# Refining a minibinder against a G39P-domain protein

The target was the replicative helicase inhibitor G39P N-terminal domain-containing protein from Hydrogenibacillus schlegelii, possibly just one domain of it. The binding site combined helical surfaces with loops and mixed charged side chains with hydrophobic ones. The binder was a 71-residue miniprotein that approached it mainly through two helices.

Target sequence: MNFDEALKLATLAAASFPNMQGKDLRPIAYMWSQILPDVPYAVAERALMRHLSGNAFFPTPAELRAAVYELAFGDLPSAAEAWAAVIRAVRKHGFGGAHEARESLPPIVWKAVSAIGWRDICLTDEPEIVRAQFMRVYEALVRRERDERTLPPALRAGALDVDALPAGEAKV

Starting binder: SEAERRQAQREIDSIDKVLRAVPPSTDEEYELVIQYLGYMIELYEQHPGQGAAIEFLRRQRRRYQRALAAR

All structures and binding effects described here were predicted by computation, and none was measured. Each step mutated the current lead, the best design so far, and was judged against it.

## Step 1: Q35R

Q35R lengthened a glutamine in the binder's second helix that rested against target P27. Computed binding went up sharply, and the mutant became the current lead.

Arginine kept the P27 contact and formed a salt bridge with target D24, while binder V18 lost touch with target P152. Pairing the broad guanidinium group with D24 probably outweighed the cost of bringing a positive charge near target R26.

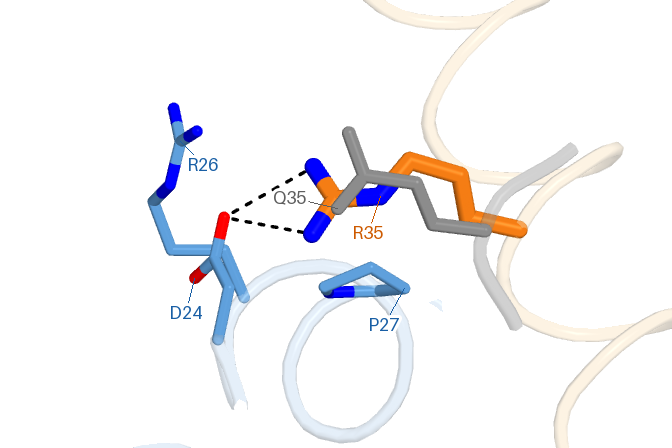
Q35R beside target D24, R26 and P27, with the old side chain gray, the new one orange and target residues blue. These views use one predicted model apiece and draw its polar contacts as dashes; the text counts only contacts that most of the models share.

## Step 2: E42W

Binder E42, farther along the second helix, formed a salt bridge with target K23. Replacing it through E42W was predicted to impair binding severely, so the lead kept its glutamate.

Tryptophan lay against target N19, M20 and K23 but could not pair with the lysine's charge. The salt bridge between binder E28 and target R26 also disappeared. The added surface apparently did not make up for these losses.

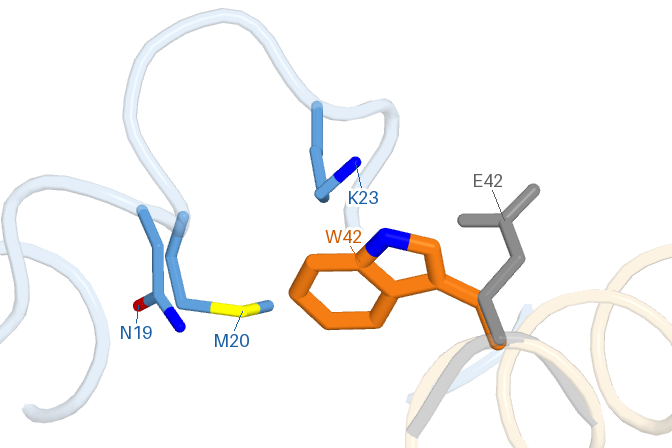
E42W with target N19, M20 and K23, the old binder overlaid on the new pose.

## Step 3: Y36M

Y36M put a flexible chain in place of a second-helix ring that contacted target P27, I28 and M31. The mutant was far inferior by the score and was dropped.

The prediction gave no reliable binding arrangement, so methionine's contacts could not be interpreted. Tyrosine may have supplied a shape that this hydrophobic patch needed.

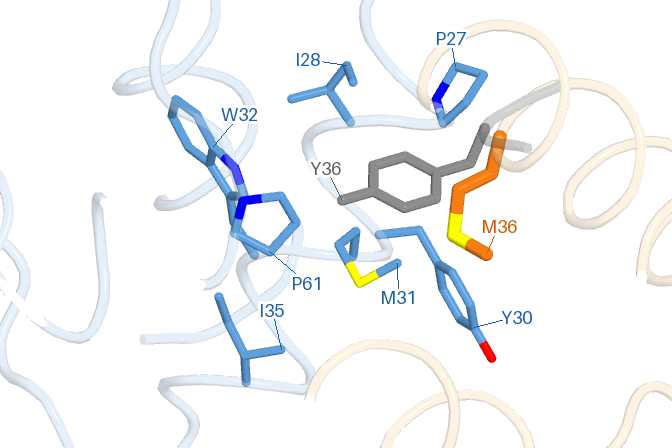
Y36M with target P27, I28, Y30, M31, W32, I35 and P61.

## Step 4: R35P

R35P replaced the binder arginine that paired with target D24 and lay against P27. Computed binding went down, and arginine stayed.

Proline touched only P27. In the first helix, binder E11 lost its hydrogen bond to the backbone of target A62 and came near the like charge of target E63. Losing the D24 pairing probably contributed, and proline can also strain a helix.

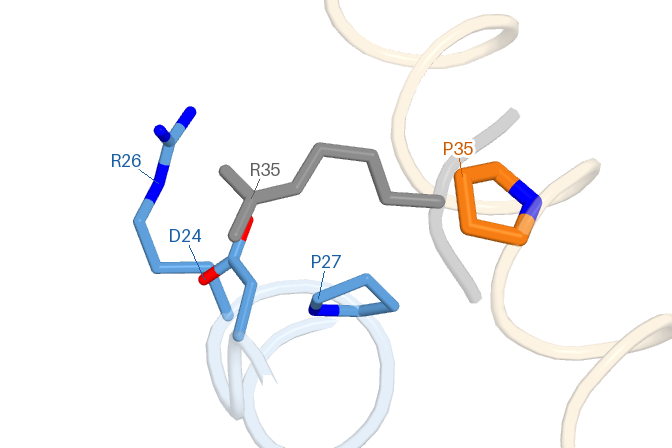
R35P with target D24, R26 and P27.

## Step 5: Y39D

In the current lead, Y39 of the second helix leaned on target I28. The mutation Y39D was predicted to weaken binding greatly and was not kept.

Aspartate formed a salt bridge with target K23, but the I28 contact vanished and the binder shifted. Binder V22 took the place of V18 against target Q34, and binder E11 came away from target A62. A short, charged group seemed a poor substitute for a ring covering hydrophobic surface.

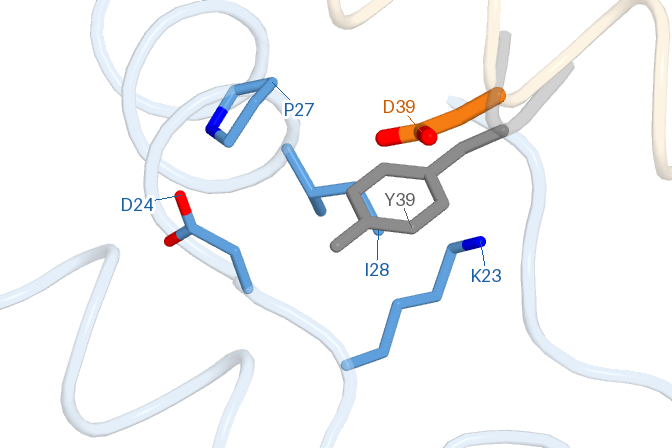
Y39D with target K23, D24, P27 and I28.

## Step 6: L43I

L43I moved the branch point of a second-helix leucine that only grazed target F57, F58 and T60. Computed binding fell steeply, leaving the lead unchanged.

Isoleucine settled against target M20 and F58, so the contacts did not explain the decline. Branching next to the backbone suits helices less well, which may have mattered.

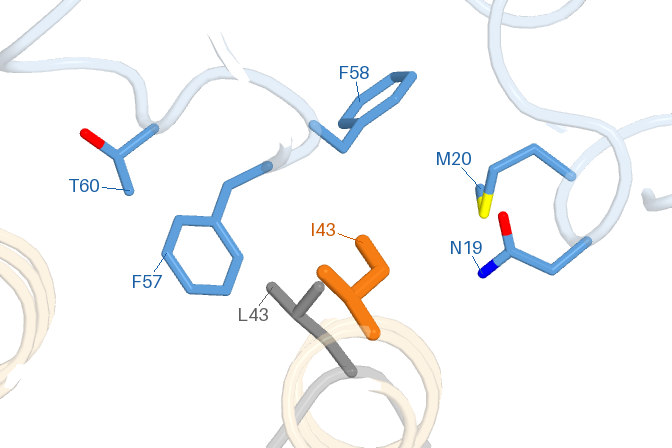
L43I with target N19, M20, F57, F58 and T60.

## Step 7: L32M

Binder L32, in the second helix, sat against target R26, P27 and Y30. With L32M, the design was much inferior by the score and was set aside.

Methionine touched the same residues, but the binder moved. It gained contacts with target L155 and Q34, while its E11 lost hydrogen bonds to target T60 and A62. Leucine's particular shape may have helped seat the whole binder.

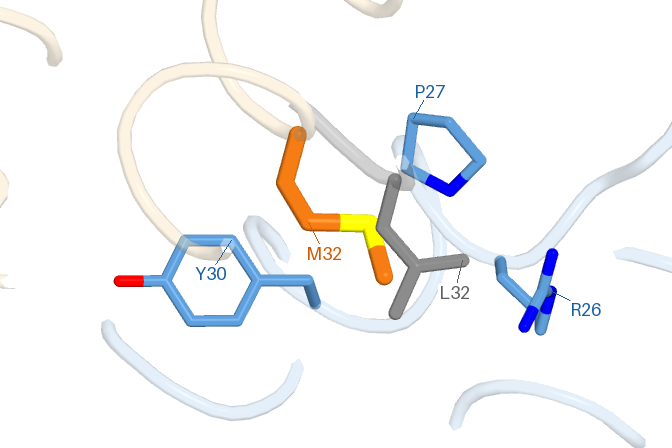
L32M with target R26, P27 and Y30.

## Step 8: R35L

R35L offered a hydrophobic side chain where the binder's arginine met target D24 and P27. It was predicted to impair binding heavily, and the lead again retained arginine.

Leucine preserved only the P27 contact. In the shifted complex, binder A21 and Y36 reached target L155 and P61, respectively, but binder E11 lost its bond to target A62. As with proline, covering P27 without engaging D24 appeared insufficient.

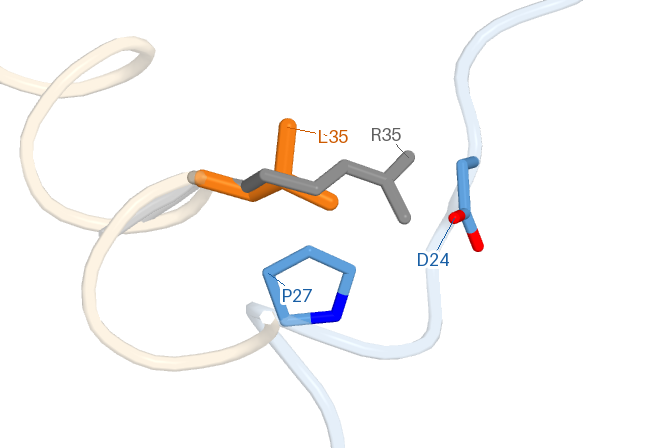
R35L with target D24 and P27, the old binder superimposed on the new pose.

## Step 9: E29Q

E29Q removed the charge from a second-helix glutamate that lay against target Y30. Computed binding dropped a long way, so glutamate remained.

Glutamine still touched Y30, but the binder repositioned, bringing its I15 and Y36 onto target P61 and breaking its E11 bond to target A62. The local contacts gave no clear reason why the charge mattered.

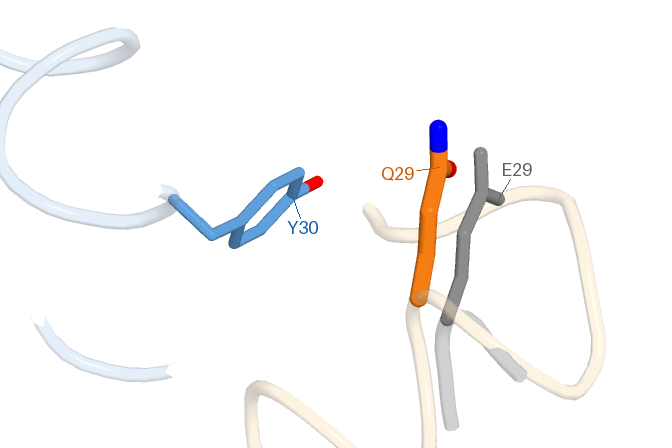
E29Q with target Y30.

## Step 10: L32I

L32I tested an isomer of the binder leucine that contacted target R26, P27 and Y30. It proved far inferior by the score and went no further.

Isoleucine kept P27 and Y30 but no longer reached R26. The binder shifted, gaining contacts with target Q34 and F58 while losing the salt bridge from its E28 to target R26 and the contact from its L19 to target M31. Together with methionine, this suggested that shape mattered beyond hydrophobicity.

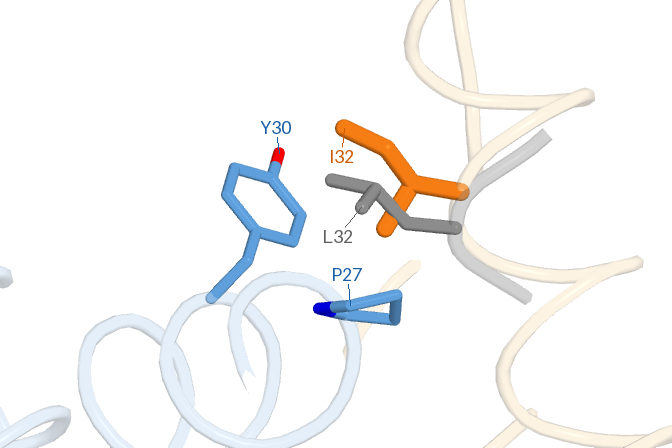
L32I with target P27 and Y30, the old binder overlaid on the new pose.

## Step 11: Y36F

Y36F removed just the hydroxyl from the binder ring lying on target P27, I28 and M31. The change was predicted to impair binding strongly and was discarded.

Phenylalanine kept those contacts and added target P61. However, the binder moved, breaking the links from its E11 to target A62 and from its E28 to target R26. An aromatic ring alone seemed inadequate, although no hydrogen bond to the target accounted for the hydroxyl's value.

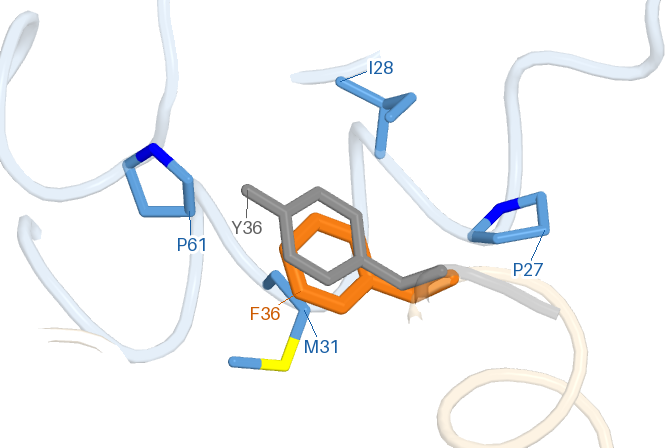
Y36F with target P27, I28, M31 and P61, the old binder superimposed on the new pose.

## Step 12: R35K

R35K conserved the positive charge of the binder residue that paired with target D24 and touched P27. Computed binding went down sharply, and the current lead stood.

Lysine retained both interactions, and binder V18 and Y36 even gained contacts with target P152 and P61, respectively. The advantage of arginine therefore probably involved its reach or hydrogen-bond geometry as well as charge. The contacts did not explain why proline had lost less than lysine or leucine.

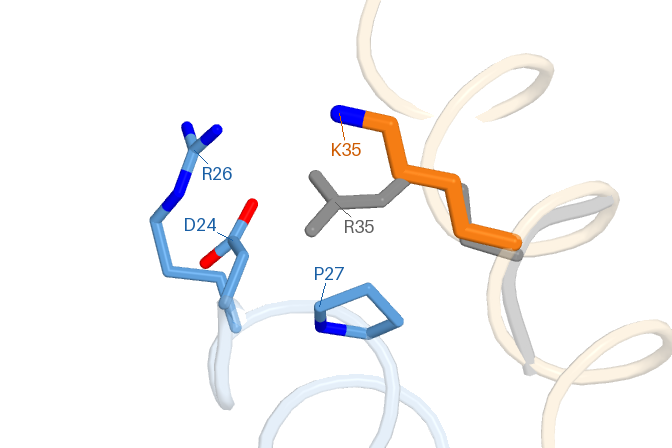
R35K with target D24, R26 and P27, the old binder overlaid on the new pose.

## Step 13: E11I

Binder E11, in the first helix, touched target T60 and A62, hydrogen-bonding to T60 and to the A62 backbone. E11I was predicted to improve binding and joined Q35R in the current lead.

The binder shifted, and isoleucine lay against target F57, as did binder Q7. Binder S14 now hydrogen-bonded to target T60, and binder I15 rested against it. Binder V18, L19 and E28 lost their respective links to target Q34, M31 and R26. Covering the exposed F57 ring while serine took over the T60 bond plausibly outweighed those losses.

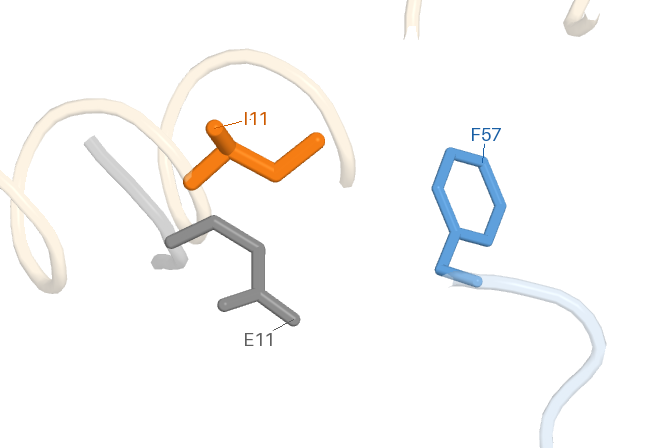
E11I with target F57, the old binder superimposed on the new pose.

## Step 14: Q7L

Q7L made the first-helix residue newly resting on target F57 hydrophobic. The result was far inferior by the score, so glutamine was retained.

Leucine made no consistent contact with the target. Binder I11 also left F57, binder V18 left target A62, and the backbone of binder E42 lost a hydrogen bond to target N19. Glutamine may have helped hold this arrangement together, though the contacts did not show how.

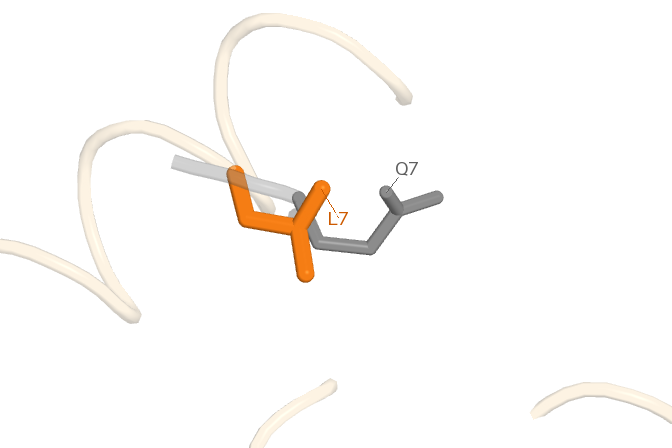
Q7L with the old binder overlaid on the new pose and no target residue near enough to draw.

## Step 15: Y44I

Binder Y44, in the second helix, also touched target F57. With Y44I, computed binding was essentially unchanged, and the lead kept tyrosine.

Isoleucine found no lasting target contact, and binder M40 lost touch with target F58. Those contacts appeared dispensable, perhaps because other binder residues still covered both rings.

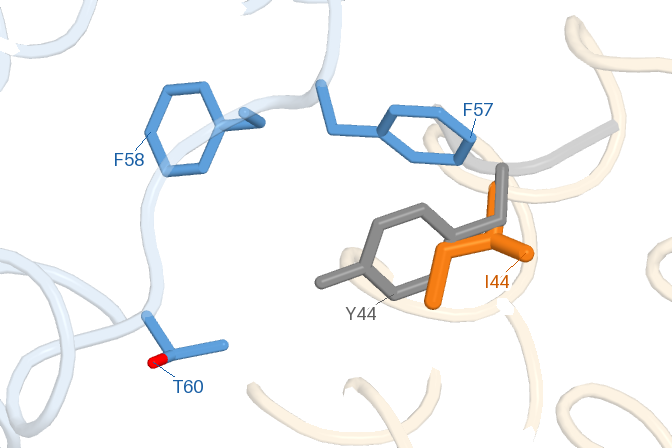
Y44I with target F57, F58 and T60.

## The final design

The best design carried E11I/Q35R. It was far superior to the starting binder by the score, and its interface was predicted with confidence.

Final binder: SEAERRQAQRIIDSIDKVLRAVPPSTDEEYELVIRYLGYMIELYEQHPGQGAAIEFLRRQRRRYQRALAAR

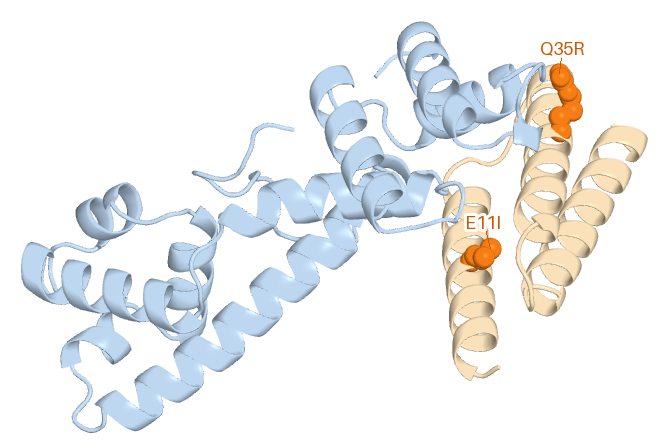
The whole final complex, with the target pale blue, the binder pale orange and the side chains that differ from the start as orange spheres.

## What this target wants from a binder

Along the binder's second helix, the predictions favored leucine at 32 and tyrosines at 36 and 39, covering the target's P27, I28, Y30 and M31 surface. Beside that core, they favored arginine at 35 for target D24 and glutamate at 42 for target K23. Glutamate at 29, against target Y30, and leucine at 43, against target F17, M20 and F58 in the final model, were also preferred to their close relatives.

Along the first helix, the predictions favored hydrophobic isoleucine at 11 and polar glutamine at 7, both facing target F57. Binder S14 and I15 engaged target T60, while V18, A21 and V22 extended the interface toward target I35 and L155, though none of these positions was mutated. Binder position 44 tolerated the loss of its ring.

The predictions argued against trading the D24 or K23 salt bridge for nonpolar contact, or the ring at binder position 39 for a short charged group. They also discouraged assuming that similar side chains are interchangeable: lysine for arginine, phenylalanine for tyrosine and isoleucine for leucine each greatly reduced computed binding, even when most local contacts survived.